Student: The target is a VOC family protein from Lactobacillales.

Target sequence: METRLFPSIAYDNAKEALAYYEEVFGATAIHRLSPTAEQAVQMGIPESTDLDTVTVHATFNILGVEIQAGDSFGADTSATDKISLMISVNSEDPESMTAADAFYERLTESNEVTIVLPYEDQFWGGKLGQFKDKYGINWMLHANHGHNFRKMISHCVK

Starting minibinder: DEEEERLERLEDKDFDKRIKLMMMYMYMIRVQHNAREAGDKKKARRAKRALRKLKRKMLKILKRLRRYQRALRRIRRRKRGRGGGHQ

Folding the sequences together gives this model.
Amino acid sequence: METRLFPSIAYDNAKEALAYYEEVFGATAIHRLSPTAEQAVQMGIPESTDLDTVTVHATFNILGVEIQAGDSFGADTSATDKISLMISVNSEDPESMTAADAFYERLTESNEVTIVLPYEDQFWGGKLGQFKDKYGINWMLHANHGHNFRKMISHCVK
Amino acid sequence: DEEEERLERLEDKDFDKRIKLMMMYMYMIRVQHNAREAGDKKKARRAKRALRKLKRKMLKILKRLRRYQRALRRIRRRKRGRGGGHQ
Repeated sequence: METRLFPSIAYDNAKEALAYYEEVFGATAIHRLSPTAEQAVQMGIPESTDLDTVTVHATFNILGVEIQAGDSFGADTSATDKISLMISVNSEDPESMTAADAFYERLTESNEVTIVLPYEDQFWGGKLGQFKDKYGINWMLHANHGHNFRKMISHCVK
Repeated sequence: DEEEERLERLEDKDFDKRIKLMMMYMYMIRVQHNAREAGDKKKARRAKRALRKLKRKMLKILKRLRRYQRALRRIRRRKRGRGGGHQ
């Protein structure tokens, strides 16, 4: 099956959020789309607005995972604890493990995330961390053996 | 051959149980954190007790998995010994 799921998050100001994710999470592949003047009129955006500050749609990448974003345009952006974003890496891949360790170090050095559970070795094997960003998004970073990695992906998605 | 397949199914079942318990453990960590932030000491203590119970269950699973894995290694060694003798 050729189906994909992408987190899509509304922010009060997605341009600012993308700068935060770039600086704090090391986000890459950042692409942001602003409205044209004609689109802005149709959307009811004030004529005096700098359209470069408005985000209709954006994408960014964290540890190989694509996240989508955009402005809320007045919608409620309150965070919820019902959903968490899990980035799971194969602990049998040294490159993935190095990237995950460096990613976590960057987060902690920034002092811009709340650490719920430090990313470290767990008594069941593998590594697990949990943290909350400044927008209240819950994140999990999990490193596990390839066999368990594939099973974990299957259970989390389904 | 049948014994190996039976042990592999048992191991697979315990891997599934461990994953589900690990997911519940991750969730309860967040519940405990949020309860502490809110000053809800009763909820935080309930979460702590649940975490201890989940850890005990997972440790039992891990012990059982080690037993299956040892048995599988013994079977696989015997099969290699028989195969090695056919040169």

Tutor: All structures and binding changes here are a model's predictions, not experimental observations.

Student: What does mutating the binder's Leu62 to Met do? That leucine, in helix 2, rests against target Phe123 and Trp124.

Tutor: Computed binding goes up, making this the best design so far. Met62 keeps the same partners, so its flexible side chain may simply fit their rings better.

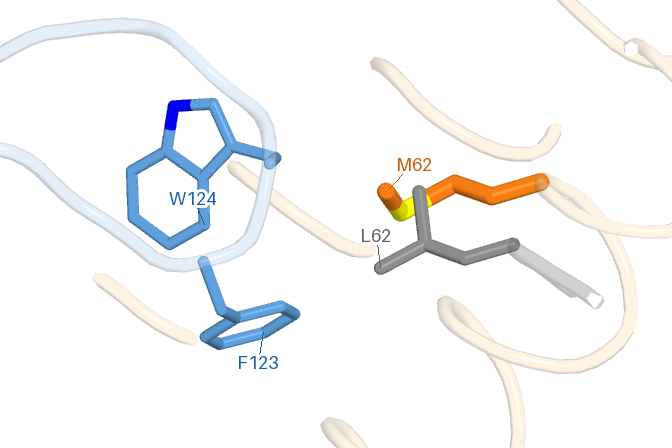
Leu62 to Met beside target Phe123 and Trp124, with the old side chain gray, the new one orange and target residues blue. Each close-up shows one of several predicted models, with close polar atoms joined by dashes; only those that persist from model to model count as bonds in the text.

Student: Keeping Met62, what about Asp12 to Trp, Met26 to Tyr and Met58 to Trp? Asp12 has no stable partner. Met26, in helix 1, contacts target Met86, Leu128, His142 and, through a backbone hydrogen bond, Gln130. Met58 lies against target Phe123 and Trp124.

Tutor: That is a large predicted loss, and the model cannot place the binder reliably. The bulky rings may crowd the interface, but no single mutation can be blamed.

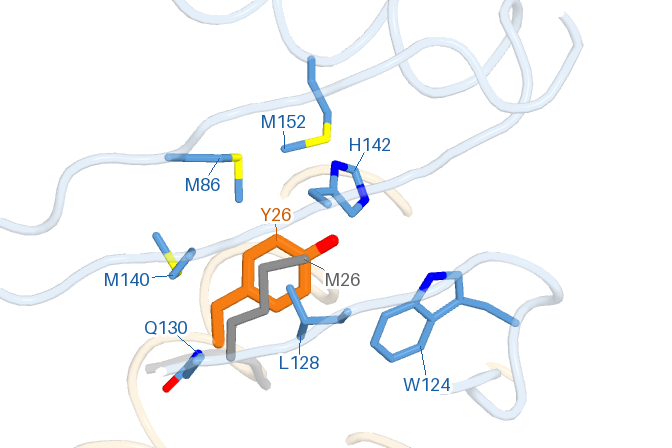
Met26 to Tyr among target Met86, Leu128, Gln130 and His142.

Student: And Asp12 to Ser, Tyr25 to Ala and Leu59 to Met? Asp12 is free, Tyr25 sits against target Phe123 and Trp124, and Leu59 meets that same Phe123.

Tutor: This design is less likely to bind, by the model, and its placement is uncertain. Losing the ring at binder position 25 is a plausible cause, though the mutations are not separated.

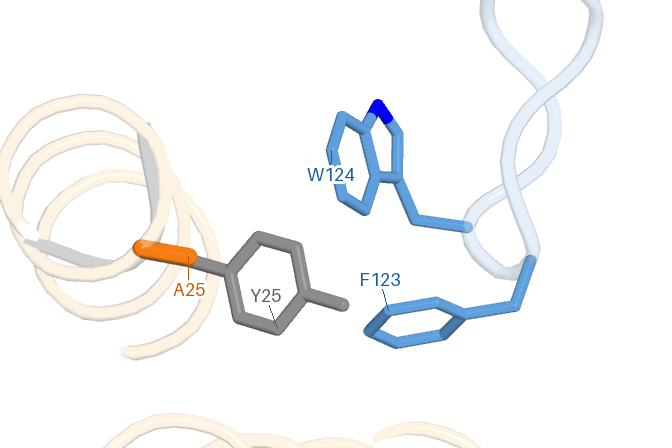
Tyr25 to Ala, laid onto the earlier pose beside target Phe123 and Trp124.

Student: Ile29, in helix 1, touches target Leu117. What happens with Ile29 to Leu?

Tutor: Computed binding goes down, and no dependable arrangement emerges. The two side chains are the same size, so isoleucine's branching pattern may matter here.

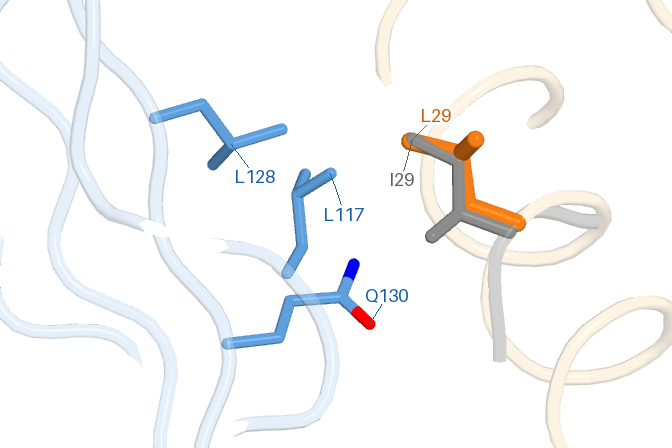
Ile29 to Leu near target Leu117, Leu128 and Gln130.

Student: How about Met22 to Leu, where the helix 1 methionine leans on target Trp124?

Tutor: Predicted binding is about the same. Leu22 meets the same tryptophan, so either hydrophobic side chain seems adequate in this pose. Met22 stays.

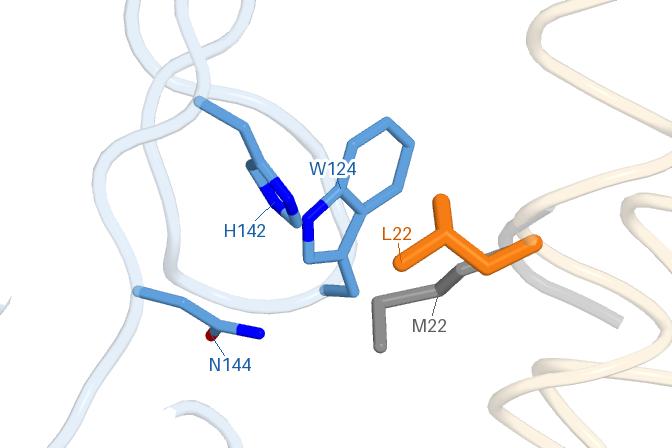
Met22 to Leu near target Trp124 and His142.

Student: Phe15, earlier in that helix, contacts target His147. What does Phe15 to Ser do?

Tutor: The model sees no real change. Ser15 touches target Lys151 instead, as does binder Ile19, and binder Arg18 hydrogen-bonds to the target's Trp124 backbone, while binder Met23 leaves target Met86. These exchanges may cancel out.

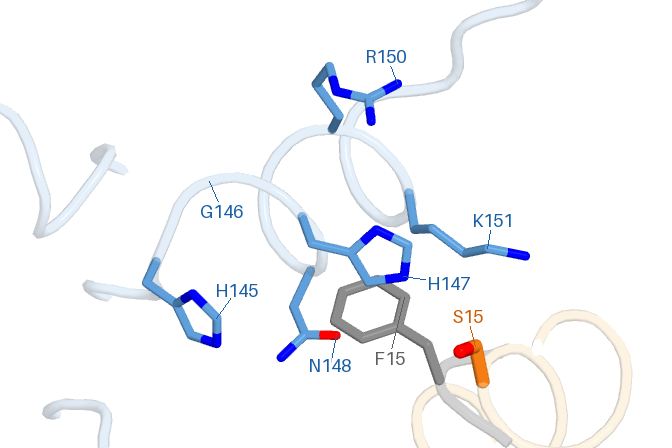
Phe15 to Ser near target His147 and Lys151.

Student: And Phe15 to Ala, starting from the same contact with target His147?

Tutor: Computed binding again holds level. Ala15 only grazes target Lys151, and binder Arg18 and Met23 respond as before. The ring apparently adds little in this pose, but neither replacement is kept.

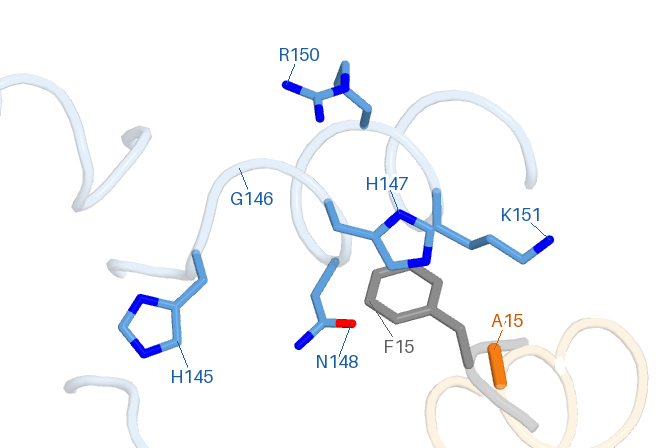
Phe15 to Ala near target His147 and Lys151.

Student: What about Glu11 to Ala, Asp16 to Lys and Arg18 to Phe, all in helix 1? Neither acidic residue has a lasting contact, and Arg18 just brushes target Trp124.

Tutor: Together they give a large predicted gain, and all three carry forward. The binder shifts, and Phe18 nestles against target Trp124, Phe149 and Ile153, while binder Phe15 leaves target His147 and binder Met23 leaves target Met86. Ala11 and Lys16 find no partners. A ring joining a hydrophobic cluster is the likeliest explanation, though the altered charges could also contribute.

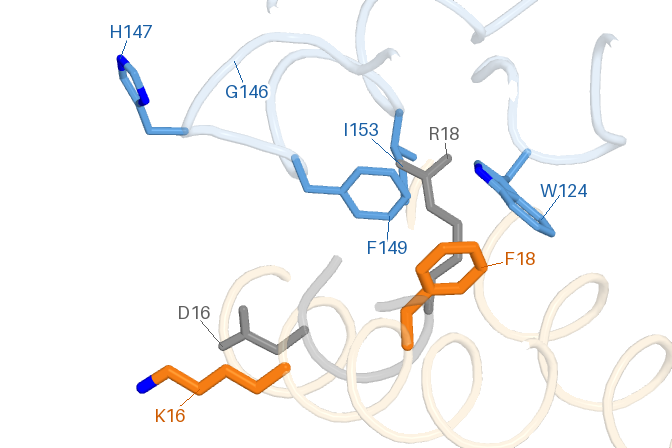
Arg18 to Phe and Asp16 to Lys, with target Trp124, Phe149 and Ile153.

Student: With that ring against target Trp124, Phe149 and Ile153, what does Phe18 to Tyr do?

Tutor: It lowers computed binding. The binder moves again, leaving Tyr18 only a glancing contact with target Trp124. The added hydroxyl probably fits poorly among these nonpolar side chains.

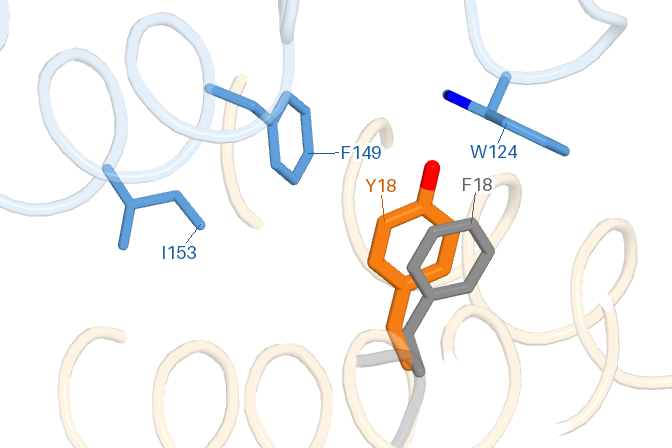
Phe18 to Tyr beside target Trp124, Phe149 and Ile153.

Student: What about Tyr25 to Trp, where the tyrosine lies against target Phe123 and Trp124?

Tutor: The design is about as likely to bind, by the model. Trp25 keeps both partners and also reaches target Leu117. There seems to be room for a larger ring but no reward, so Tyr25 remains.

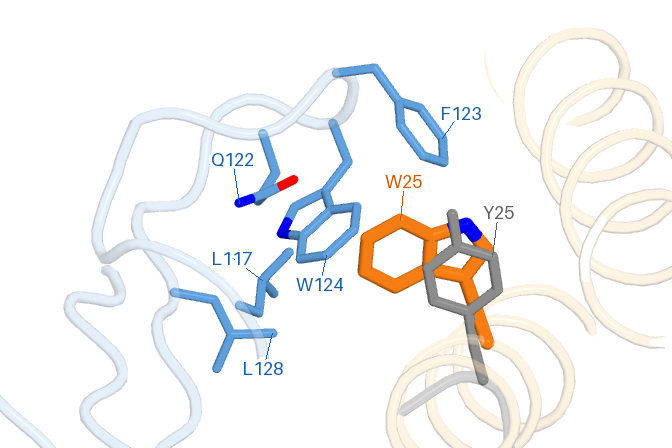
Tyr25 to Trp beside target Leu117, Phe123 and Trp124.

Student: Binder Met23 now has no consistent contact. What happens with Met23 to Phe?

Tutor: The result is a predicted gain and the best design so far. Phe23 reaches target Phe149, probably extending the hydrophobic cluster with ring-to-ring packing.

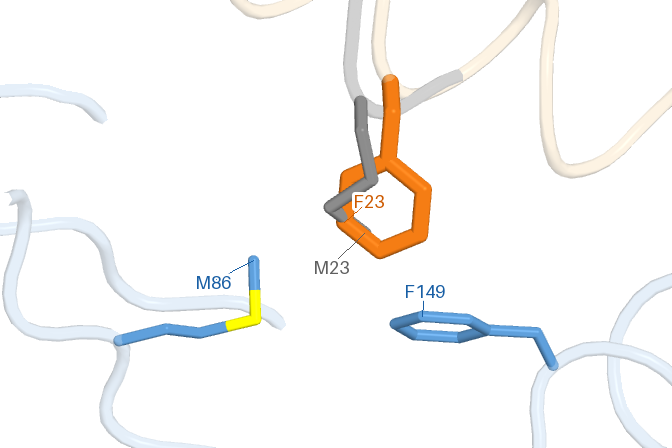
Met23 to Phe near target Met86 and Phe149.

Student: From there, what about Asp12 to Ser, Phe15 to Tyr and Phe23 to Leu? Asp12 now forms a salt bridge with target Arg150, Phe15 lies along target Arg150, Ile153 and Ser154, and Phe23 meets target Phe149.

Tutor: Computed binding falls. Ser12 and Leu23 lose touch with the target, and Tyr15 moves to target Phe149, while neighboring contacts reshuffle. The missing salt bridge, the missing ring or the new hydroxyl could each contribute.

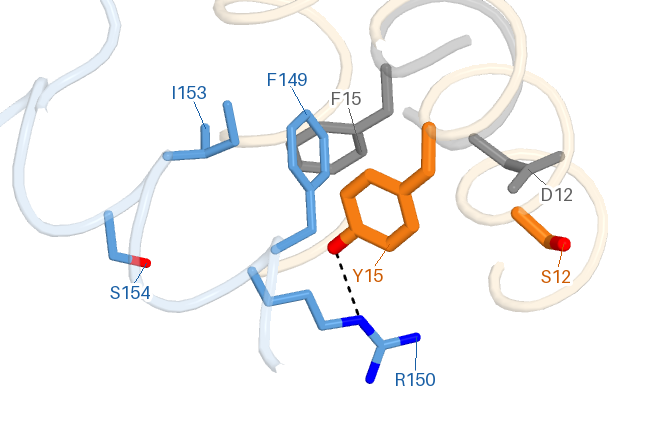
Phe15 to Tyr and Asp12 to Ser, with target Phe149, Arg150, Ile153 and Ser154.

Student: And Phe15 to Tyr with Ile29 to Trp and Arg66 to Glu? Phe15 contacts target Arg150, Ile153 and Ser154, Ile29 contacts target Leu117, and Arg66, in helix 2, contacts target Val157.

Tutor: This design is far less likely to bind, by the model, which finds no convincing placement. A new hydroxyl, extra bulk and a charge reversal arrive together, so the cause is unresolved.

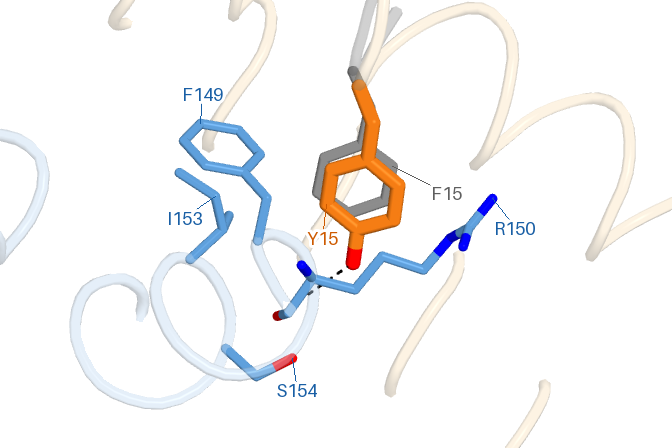
Phe15 to Tyr near target Arg150, Ile153 and Ser154.

Student: What does Ile29 to Phe do alone, at the spot facing target Leu117?

Tutor: It brings a predicted loss. Phe29 still touches target Leu117, and binder Met26 and Met58 even gain target His142 and Trp124, respectively, so the contacts don't explain it. Given the leucine result, this spot may prefer isoleucine's particular shape.

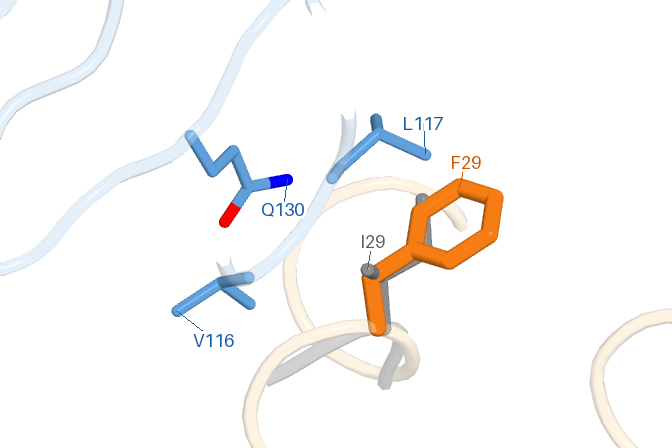
Ile29 to Phe near target Val116, Leu117 and Gln130.

Student: How about Lys42 to Ala, in helix 2, where the lysine has no target partner?

Tutor: Computed binding is essentially unchanged. Ala42 is also away from the target, which probably explains it. Lys42 is retained.

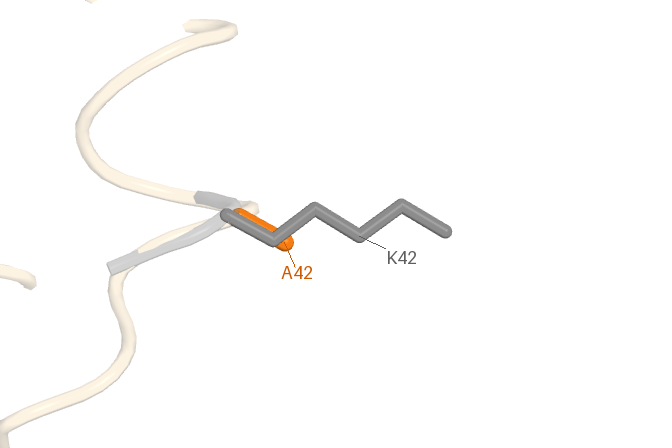
Lys42 to Ala, with no target residue close enough to draw.

Student: What about Phe15 to Leu, Lys55 to Arg and Gln69 to Val? Phe15 covers target Arg150, Ile153 and Ser154, Lys55 leans on target Phe123, and Gln69 skims target Ser154, Val157 and Lys158.

Tutor: Predicted binding goes down. Arg55 keeps its partner, but Leu15 no longer reaches target Ser154, Val69 skims only target Val157, and binder Asp12 loses its packing against target Arg150. Thinner coverage of that target helix may be responsible, though no mutation is isolated.

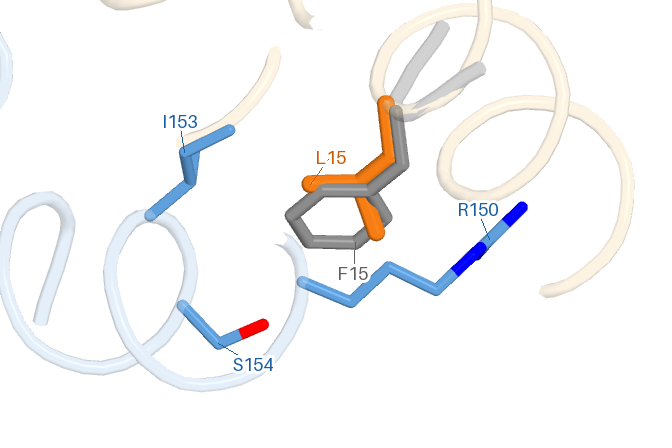
Phe15 to Leu beside target Arg150, Ile153 and Ser154.

Student: Binder Met22 now sits among target Trp124, Phe149 and Met152. What does Met22 to Leu do here?

Tutor: It makes the design more likely to bind, by the model, and is kept. Leu22 holds target Trp124 and Phe149 but not Met152. Binder Met26 gains target His142, while binder Ile19 loses target Ile153. This mutation made no difference earlier, so leucine may suit the space between the two rings that the newer pose offers.

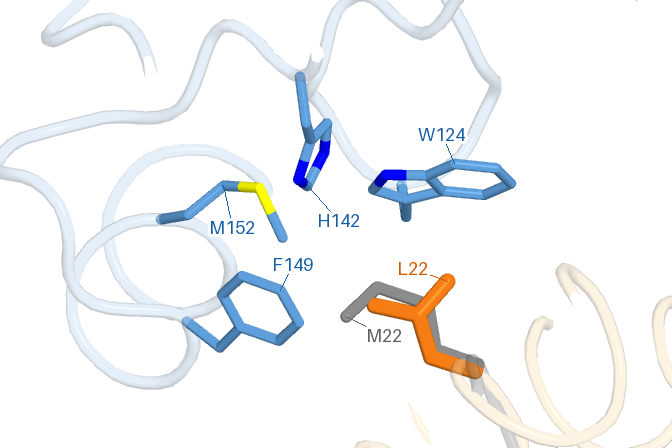
Met22 to Leu among target Trp124, Phe149 and Met152.

Student: And Met26 to Tyr alone? The methionine lies among target Met86, Trp124, Leu128, Met140 and His142, with a backbone hydrogen bond to target Gln130.

Tutor: Computed binding drops sharply. Tyr26 keeps most of that packing and the bond to target Gln130, and now hydrogen-bonds to target His142, so the contacts alone don't explain the drop. A rigid, polar ring may strain a pocket suited to methionine, consistent with the earlier design containing Tyr26.

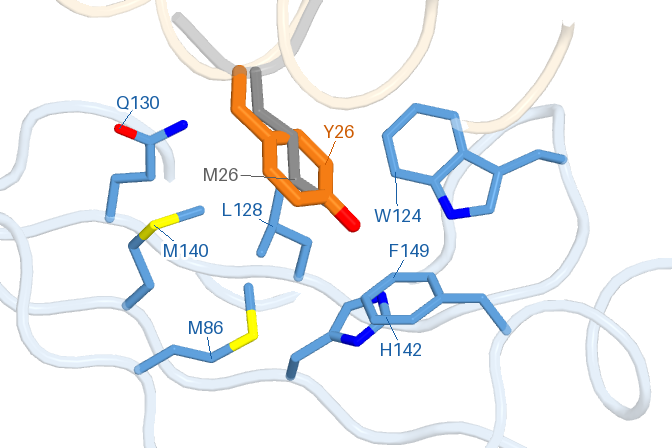
Met26 to Tyr among target Met86, Trp124, Leu128, Gln130, Met140 and His142.

Student: Which design is best overall?

Tutor: The one combining Glu11 to Ala, Asp16 to Lys, Arg18 to Phe, Met22 to Leu, Met23 to Phe and Leu62 to Met. It is far more likely to bind than the start, by the model, with a confidently predicted interface.

Final sequence: DEEEERLERLADKDFKKFIKLLFMYMYMIRVQHNAREAGDKKKARRAKRALRKLKRKMLKIMKRLRRYQRALRRIRRRKRGRGGGHQ

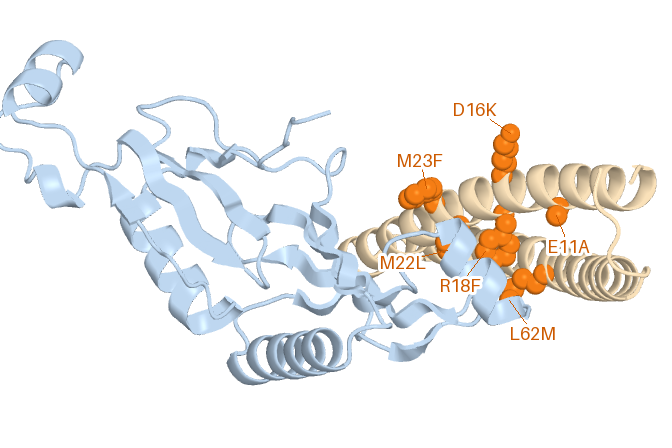
The final complex, with the target pale blue, the binder pale orange and the side chains that differ from the start as orange spheres.

Student: What does this target want from a binder?

Tutor: The predictions favor hydrophobic cover for the target's Phe123, Trp124, Phe149 and Ile153. On binder helix 1, that means Phe at 18 and 23, Leu at 22, and Tyr or Trp at 25. On helix 2, Met is favored over Leu at 62. Binder Met26 suits the pocket around target Met86, Leu128 and Met140, and binder Ile29 suits target Leu117.

In the final pose, binder Phe15 and Asp12 also engage target Arg150, though their individual value there is unproven. Binder Arg30 hydrogen-bonds to target Asp81 and Ser84, and binder Asn34 to that same Asp81, but neither is varied.

The predictions argue against Tyr at binder positions 18 and 26 and against Leu or Phe at 29. They favor side chains that fit the current pose over those that merely add bulk or another hydrogen bond.